# Editing a nanobody against an ATP synthase subunit

The target is the ATP synthase F1 complex delta/epsilon subunit N-terminal domain-containing protein from unclassified Candidatus Saccharibacteria.

Target sequence: MSPDQTMQVKVFAPFKVYYEGPAKSLSGVNDTGPFDILAGHKNFMSLLKPGELAVTTPDHREIKLPIKRGVMHVKADKITVFLDV

Starting nanobody, numbered sequentially along the chain: EVQLVESGGRLVRTGGSLRLSCAASGFSVSTYDMGWFRQAPGKEREVVAAIIALFNIAWHADFVKGRFTISRDNAKNTVYLQMNSLKPEDTAVYYCAAVDSERSTAADIIIYWGQGTQVTVSS

In silico complex, binder last:
Amino acid sequence: MSPDQTMQVKVFAPFKVYYEGPAKSLSGVNDTGPFDILAGHKNFMSLLKPGELAVTTPDHREIKLPIKRGVMHVKADKITVFLDV
Amino acid sequence: EVQLVESGGRLVRTGGSLRLSCAASGFSVSTYDMGWFRQAPGKEREVVAAIIALFNIAWHADFVKGRFTISRDNAKNTVYLQMNSLKPEDTAVYYCAAVDSERSTAADIIIYWGQGTQVTVSS
């Protein structure tokens, strides 16, 4: 697999960072329902609904965060998630 | 050099209003995440409100939602906290804070702090 098959993910709240690093995927829930983001995804911004945000690392660990609301920005294999916790 | 100077804290009665100011220098308030924290005697410092630069949105903690409003004036390089319907529980030292987005990591978030301004709410 090429190194381009990972993304860079930052998940944060005001003045706190929950995760910043490489990821194979990020999953959550938005207005269209459950979603998964992988490398190569087109750019977009989305509001996140209550549920579980999950980040899968390149070594196949899962980082799971229960969230209330959030905002997600996907651009050029970078995902930035702000959580309203 | 980054500097944050808070002002406006004073004694007010329950139900009163107060506006805090935070004058910033050494960076633009439009580019860093900016926020207000408070610390009451014997308690840990807690986040009250923030402006998240990437999304250009204001966030407020649940315990102040509907009563406090964070805002900024980019021309004056100043961040404000408008506090309404004040309660004795709001008595604390209020601190302005900025996140150094360029140097911060998940393991080491670099936060610049002001010296604080005292707000006292009497019953």
């Amino acid at each position: 697999m090429s190194p381009d098959q990972t993304m860079q993910v930052k998940v944060f709240a005001p003045f706190k960072v929950y995760y910043e690093g490489p990821a194979k995927s990020l999953s959550g829930v938005n207005d269209t329902g459950p979603f998964d983001i992988l490398a190569g995804h087109k750019n977009f911004m989305s509001l996140l609904k209550p549920g579980e945000l999950a980040v899968t690392t390149p070594d196949h660990r899962e980082i799971k965060l229960p969230i209330k609301r959030g905002v997600m920005h996907v651009k050029a294999d970078k995902i930035t998630v702000f959580l309203d916790v | 050099e980054v500097q944050l100077v808070e002002s406006g804290g004073r004694l007010v009665r329950t139900g009163g209003s107060l506006r805090l100011s935070c004058a910033a220098s050494g960076f633009s308030v439009s580019t860093y995440d900016m926020g207000w924290f408070r610390q009451a005697p014997g308690k840990e410092r807690e986040v009250v409100a923030a402006i998240i630069a990437l999304f250009n949105i204001a966030w407020h903690a649940d315990f102040v939602k509907g009563r406090f409003t964070i805002s900024r004036d980019n021309a004056k390089n100043t961040v404000y906290l408008q506090m309404n319907s004040l309660k004795p529980e709001d008595t604390a030292v209020y601190y302005c804070a900025a996140v150094d987005s360029e140097r911060s990591t998940a393991a080491d978030i670099i936060i610049y702090w002001g010296q604080g301004t005292q707000v006292t709410v009497s019953s």

Every structure and outcome here comes from computation, not from a laboratory measurement.

## Mutant 1

Does Ile52Met + Ile109Phe in the binder favour binding or disfavour it?

Result: It is predicted to disfavour it, so the starting design remains the current lead.

In the lead, Ile52 in CDR2 rests against target Phe12 and Phe82, and Ile109 in CDR3 against target Lys16 and Val17. The mutant cannot be placed reliably on the target. A longer or bulkier side chain may fit poorly, but either edit could be responsible.

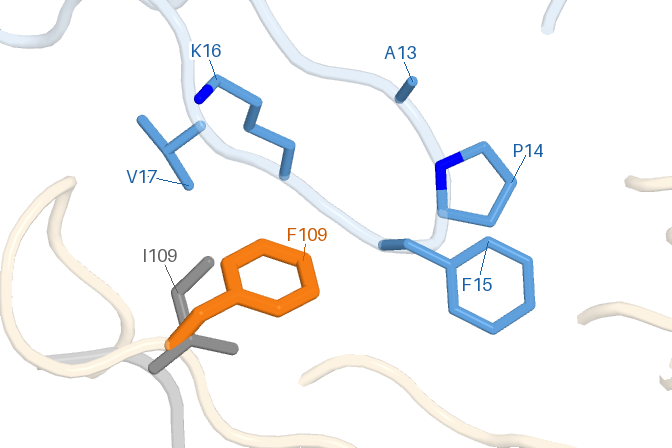
Ile109Phe near target Phe15, Lys16 and Val17, with the old side chain gray, the new one orange and the target's residues blue. Dashes in these pictures mark polar contacts in a single prediction; the discussion ignores those that don't recur across predictions.

## Mutant 2

If I introduce Trp59Arg + Ile111Asn, does binding go down?

Result: Yes, predicted binding drops, and neither edit is kept.

Trp59 in CDR2 lies against target Pro14, Phe82 and Asp84 and hydrogen-bonds to that aspartate. Ile111 in CDR3 meets target Phe15. Arginine could in principle pair with the aspartate, but no dependable binding geometry emerges. Putting polar groups at two largely hydrophobic contacts is the likely cost.

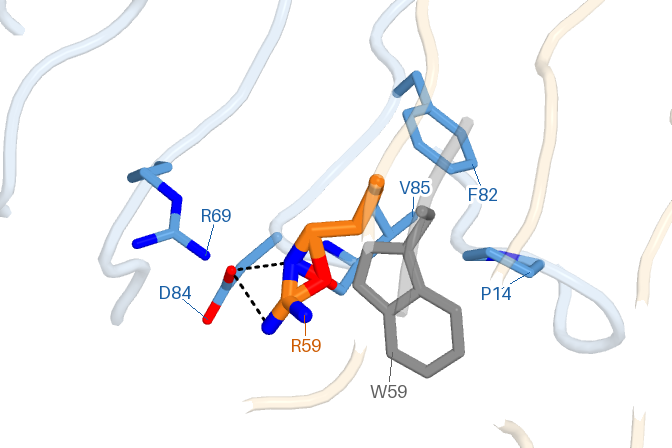
Trp59Arg with target Pro14, Arg69, Phe82 and Asp84.

## Mutant 3

Judge the Ser101Gln + Ile111Val mutant: does binding to the target drop?

Result: No, predicted binding climbs, and this becomes the current lead.

Ser101 in CDR3 has no steady partner. The longer glutamine lies against target Lys10 and Phe12 and hydrogen-bonds to the lysine, including through backbone. Binder Ser104 also gains a backbone hydrogen bond to that lysine, while Val111 keeps the contact with target Phe15. The new bonds plausibly explain the gain, although neither edit is tested alone.

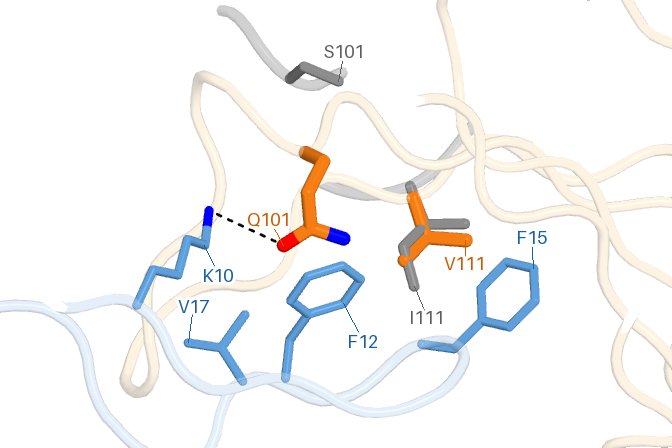
Ser101Gln + Ile111Val with target Lys10, Phe12, Phe15 and Val17.

## Mutant 4

Does Ala106Pro + Asp108Asn favour binding or disfavour it?

Result: Neither, it seems. Predicted binding is about the same, and the lead is unchanged.

Both edits lie in CDR3. Ala106 touches target Val17, and proline extends that contact to target Tyr19. Position 108 has no consistent partner as either aspartate or asparagine. The added contact may be worth little here, or the two edits may offset each other.

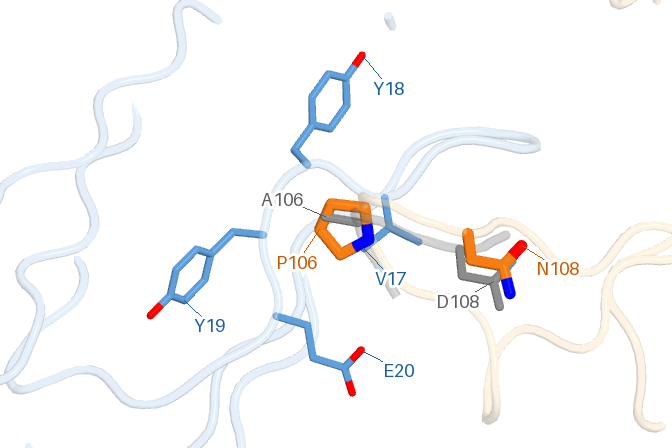
Ala106Pro + Asp108Asn beside target Val17, Tyr18, Tyr19 and Glu20.

## Mutant 5

If I introduce Asp33Ser + Ser104Asp, does binding go down?

Result: Yes, it drops in the prediction, and the lead stands.

Asp33 in CDR1 only grazes target Phe12, while Ser104 in CDR3 has its backbone hydrogen bond to target Lys10. An aspartate near a lysine looks attractive, yet the mutant's placement is too uncertain to show any pairing. The contacts leave the cause open.

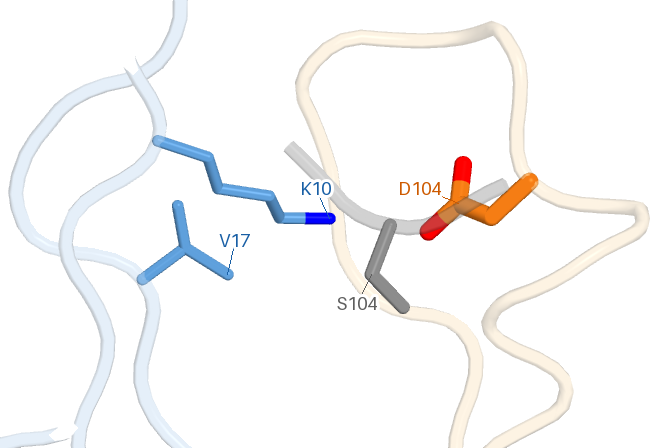
Ser104Asp near target Lys10 and Val17, with the mutant laid onto the lead's pose.

## Mutant 6

Judge the Phe55Tyr + Thr105Ser mutant: does binding drop?

Result: Yes, computed binding drops, so both edits are set aside.

Phe55 in CDR2 nestles among target Phe12, Met45, Val71, Met72, His73, Thr80 and Phe82. Thr105 in CDR3 merely brushes target Val17 and Glu20. Tyrosine's hydroxyl may be costly to bury in that mostly nonpolar patch, though there is no trustworthy model of this complex to check.

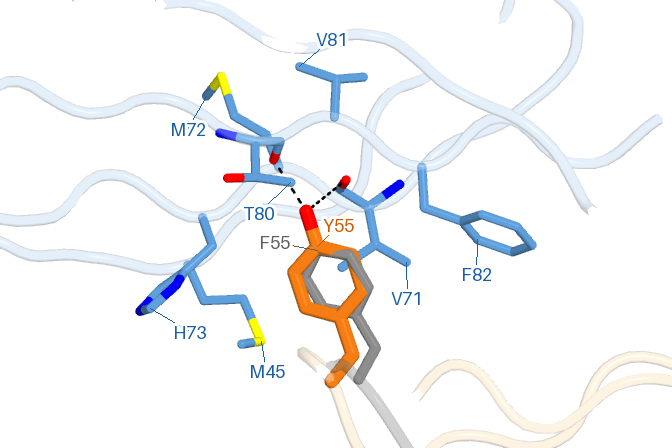
Phe55Tyr among target Met45, Val71, His73, Thr80 and Phe82.

## Mutant 7

Does Val99Glu + Ala106Pro + Val111Ile favour binding or disfavour it?

Result: It strongly favours predicted binding, and all three CDR3 edits enter the current lead.

Glu99 and the restored Ile111 contact target Phe15, as the valines do. Pro106 again adds target Tyr19 alongside Val17, while binder Gln101 stops packing against target Lys10 but keeps its hydrogen bonds. These modest shifts do not explain so large a gain. Proline may stiffen the loop usefully, but it brings no net benefit in mutant 4, so credit belongs to the combination.

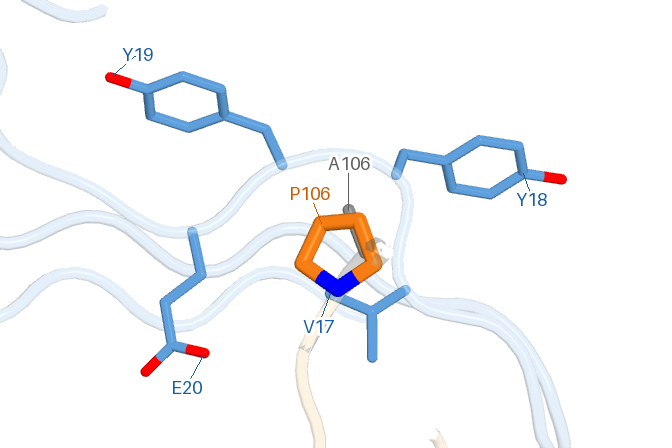
Ala106Pro beside target Val17, Tyr18, Tyr19 and Glu20.

## Mutant 8

If I introduce Gly35Asn + Pro106Leu, does binding go down?

Result: Yes, modelled binding drops sharply, and the lead stays.

In CDR1, Gly35 skims target Phe15, whereas asparagine skims target Pro14. Leu106 keeps target Val17 but loses Tyr19. Elsewhere, binder Phe55 loses target Phe12, binder Ala97 loses target Phe15, and binder Ile109 trades target Lys16 for Phe15. Such scattered changes suggest that added bulk or a looser CDR3 shifts the whole fit.

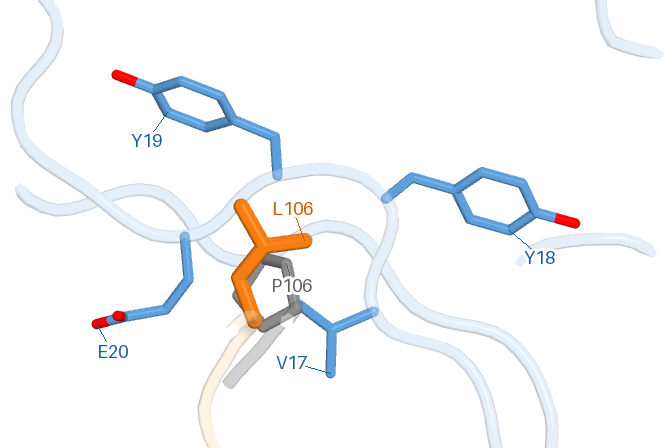
Pro106Leu beside target Val17, Tyr18, Tyr19 and Glu20.

## Mutant 9

Judge the Gly35Leu + Ile52Trp + Thr105Arg mutant: does binding drop?

Result: Yes, it is predicted to drop steeply, and nothing carries forward.

In the lead, Ile52 fits against target Phe12, Pro14 and Phe82. Binder Gly35 lightly touches target Phe15, as binder Thr105 does target Val17 and Glu20. Each edit enlarges a residue, one in each CDR, and the mutant finds no convincing position. Crowding is a reasonable inference.

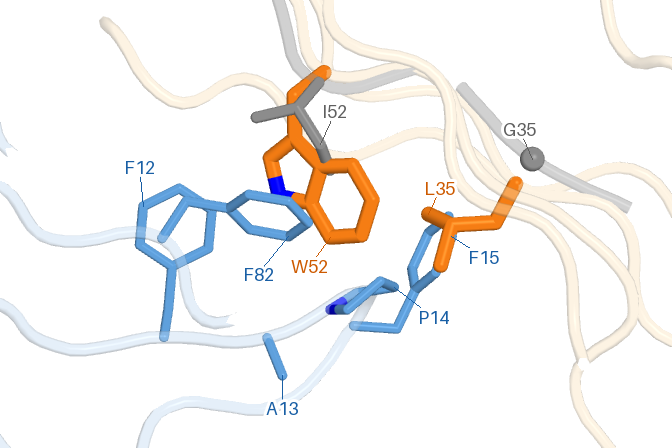
Ile52Trp + Gly35Leu near target Phe12, Pro14, Phe15 and Phe82, with the mutant laid onto the lead's pose.

## Mutant 10

Does Asp33Lys + Phe55Tyr + Glu102Asp favour binding or disfavour it?

Result: It heavily disfavours computed binding, so the lead is retained.

Asp33 lies at the fringe of target Phe12 and Phe15, and Glu102 in CDR3 at the fringe of target Lys10. Binder Phe55 occupies the hydrophobic patch around target Val71. The mutant's contacts cannot be read reliably. Tyrosine at 55 again accompanies a loss, but the charge reversal at 33 or the shorter acid at 102 could contribute.

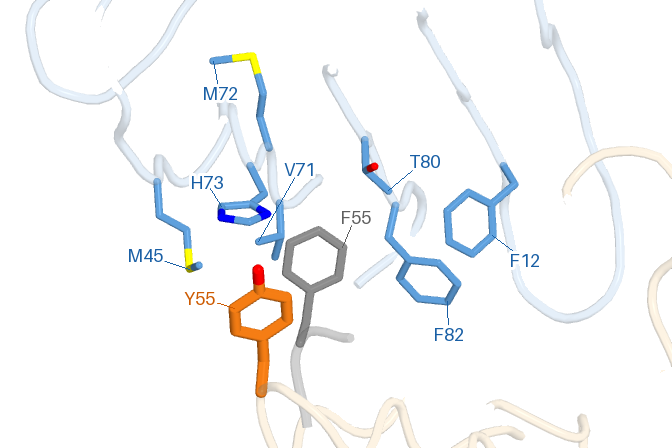
Phe55Tyr among target Phe12, Met45, Val71, His73 and Phe82.

## Mutant 11

If I introduce Glu99Trp + Glu102Ser, does binding go down?

Result: Yes, predicted binding falls a long way, and the edits are dropped.

Where Glu99 meets target Phe15, tryptophan also reaches target Phe12, Pro14, Lys16 and Val17. Position 102 stays marginal to target Lys10. Binder Asp62 gains a salt bridge to target Lys68, and binder Gln101 regains packing against target Lys10. The added contacts do not explain the loss, a reminder that touching more need not mean fitting better.

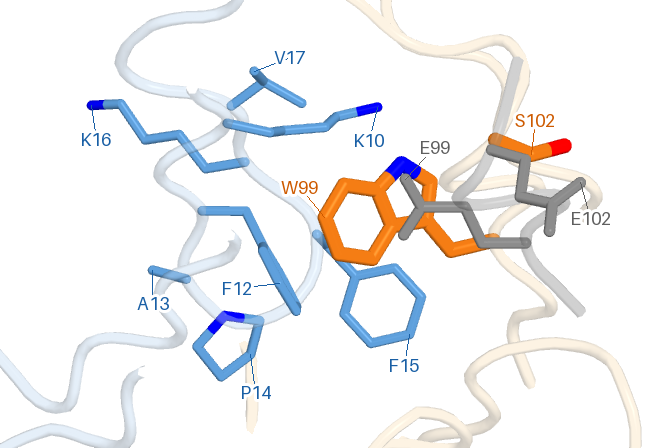
Glu99Trp + Glu102Ser with target Lys10, Phe12, Pro14, Phe15, Lys16 and Val17.

## Mutant 12

Judge the Met34Leu + Phe55Met mutant: does binding drop?

Result: Yes, modelled binding drops greatly, leaving the lead in place.

Position 34 in CDR1 only brushes target Phe15 with either side chain. Met55 keeps target Val71 and Phe82 and picks up Thr80 and Val81, but gives up Phe12, Met45, Met72 and His73. Binder Ser104 also loses its bond to target Lys10. A flexible chain probably fills this patch less well than a flat ring, though the edit at 34 may matter too.

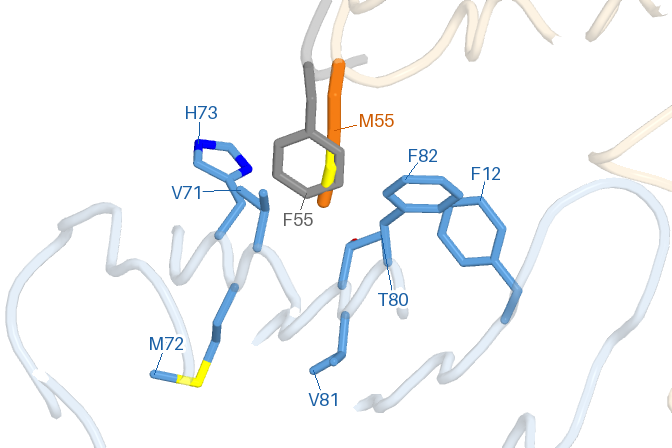
Phe55Met among target Phe12, Val71, Thr80, Val81 and Phe82.

## Mutant 13

Does Ile109Leu + Ile110Lys favour binding or disfavour it?

Result: The prediction favours it, and both CDR3 edits join the current lead.

Leu109 rests against target Lys16 and Val17, just as isoleucine does. Position 110 has no lasting target contact before or after, and binder Val47 loses touch with target Phe15. The contacts offer no clear reason for the gain. Leucine's shape may fit better, or lysine may suit a position facing solvent.

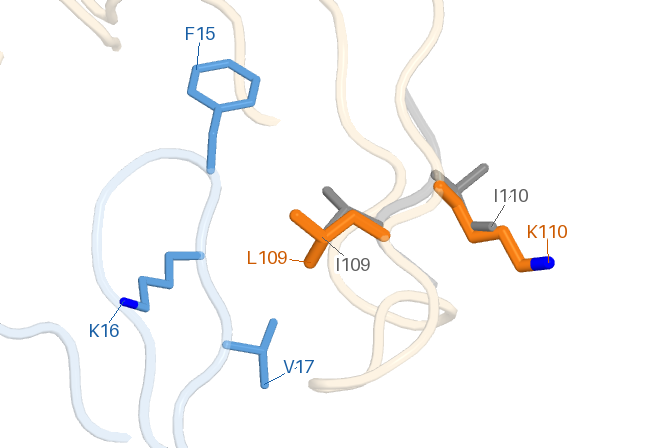
Ile109Leu + Ile110Lys near target Phe15, Lys16 and Val17.

## Mutant 14

If I introduce Leu54Ile + Ser104Thr, does binding go down?

Result: Yes, it is expected to drop, and neither edit is adopted.

Position 54 in CDR2 contacts target Thr80 either way, and binder Phe55 now does too. Thr104, however, lacks serine's backbone hydrogen bond to target Lys10, and binder Leu109 leaves target Lys16 and Val17. Both edits add branching next to the backbone, which may alter how the loops sit.

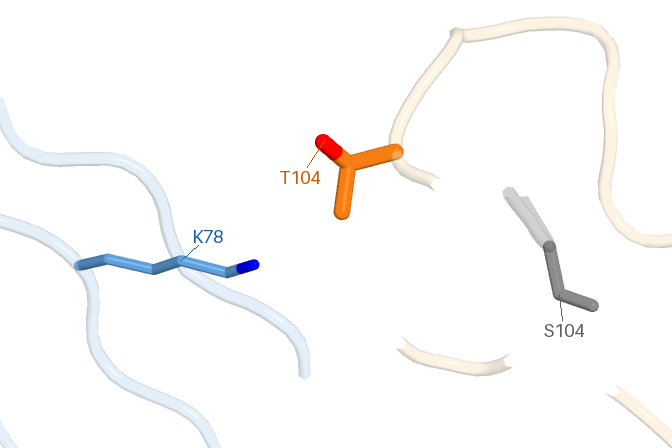
Ser104Thr near target Lys78, with the old binder laid onto the new pose.

## Mutant 15

Judge the Ala97Asn + Pro106Glu mutant: does binding drop?

Result: Yes, computed binding drops severely, and the lead holds.

In CDR3, Ala97 sits against target Phe15, and Pro106 against target Val17 and Tyr19. The mutant has no reliable docked arrangement. Both edits replace compact nonpolar contacts with polar groups, and the glutamate might also be repelled by target Glu20.

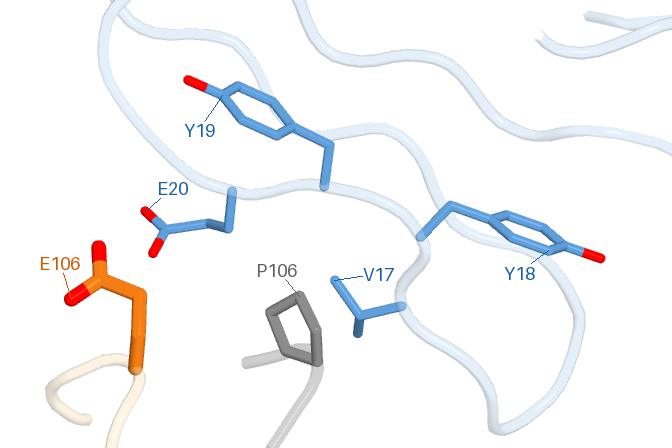
Pro106Glu near target Val17, Tyr19 and Glu20, with the mutant laid onto the lead's pose.

## Mutant 16

Does Gln101Asp + Pro106Ser + Leu109Glu favour binding or disfavour it?

Result: It strongly disfavours predicted binding, so the lead is unchanged.

Asp101 forms a salt bridge with target Lys10 but lacks glutamine's backbone hydrogen bond and contact with target Phe12. Ser106 lets go of target Val17 and Tyr19, and Glu109 leaves target Lys16 and Val17 to sit near the like-charged Glu20.

Binder Ser104 and Phe55 lose target Lys10 and Phe12 respectively, the latter gaining target Thr80, and binder Ala50 slides from target Phe15 to Pro14. The salt bridge apparently cannot repay the lost packing and added repulsion.

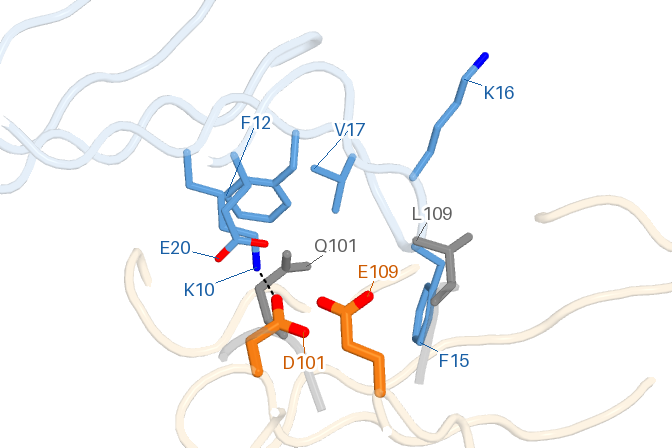
Gln101Asp + Leu109Glu with target Lys10, Phe12, Lys16, Val17 and Glu20.

## Mutant 17

If I introduce Ile57His + Gln101Glu, does binding go down?

Result: Yes, modelled binding drops sharply, and the edits are not kept.

Ile57 in CDR2 contacts target Val71 and Phe82, while the more polar histidine retains only the latter. Glu101 keeps the backbone bond to target Lys10 and adds packing and a salt bridge there, but loses target Phe12. Binder Ser104 loses target Lys10, binder Pro106 loses target Tyr19, and binder Phe55 gains target Thr80. The lost contacts seem to outweigh the charge pairing.

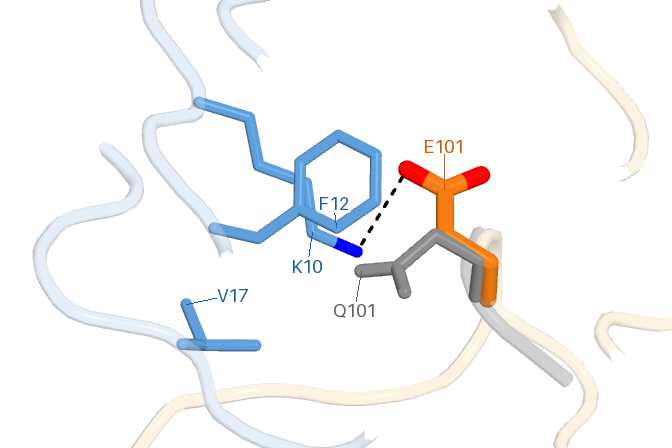
Gln101Glu with target Lys10, Phe12 and Val17.

## What this target wants from a binder

The best design is mutant 13, which carries Val99Glu + Ser101Gln + Ala106Pro + Ile109Leu + Ile110Lys, all in CDR3. It is predicted to bind far better than the start, with moderate confidence in the modelled interface.

Final sequence: EVQLVESGGRLVRTGGSLRLSCAASGFSVSTYDMGWFRQAPGKEREVVAAIIALFNIAWHADFVKGRFTISRDNAKNTVYLQMNSLKPEDTAVYYCAAEDQERSTPADLKIYWGQGTQVTVSS

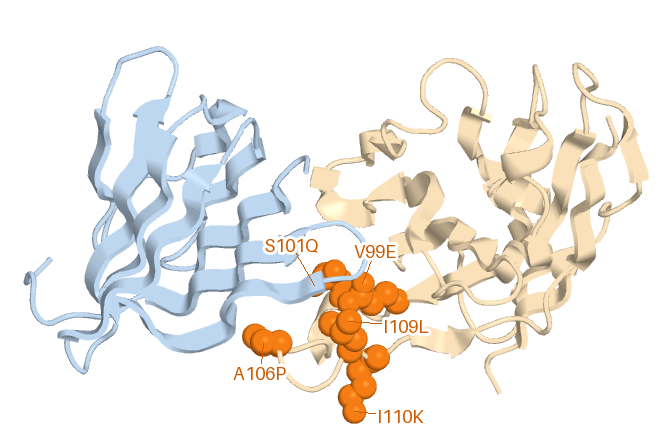
The final complex, with the target pale blue, the binder pale orange and side chains that differ from the start as orange spheres.

The predictions favour a hydrophobic CDR2, with Ile52, Leu54, Phe55 and Ile57 covering the target strands around Phe12, Val71, Thr80 and Phe82. Binder Trp59 adds an aromatic surface and a hydrogen bond to target Asp84. Target Phe15 is surrounded by binder Phe37, Ala50, Ala97, Glu99 and Ile111, a mostly nonpolar group that accommodates the glutamate.

Along CDR3, they favour neutral Gln101 and small Ser104 for hydrogen bonding to target Lys10. They also favour binder Pro106 against target Val17 and Tyr19, and an aliphatic residue at 109 against target Lys16 and Val17.

They argue against extra bulk at binder positions 35, 52 and 99, replacing Phe55, polar substitutions at the nonpolar contacts, and trading packing for a salt bridge. Because every mutant combines edits, each of these single-position preferences remains an inference.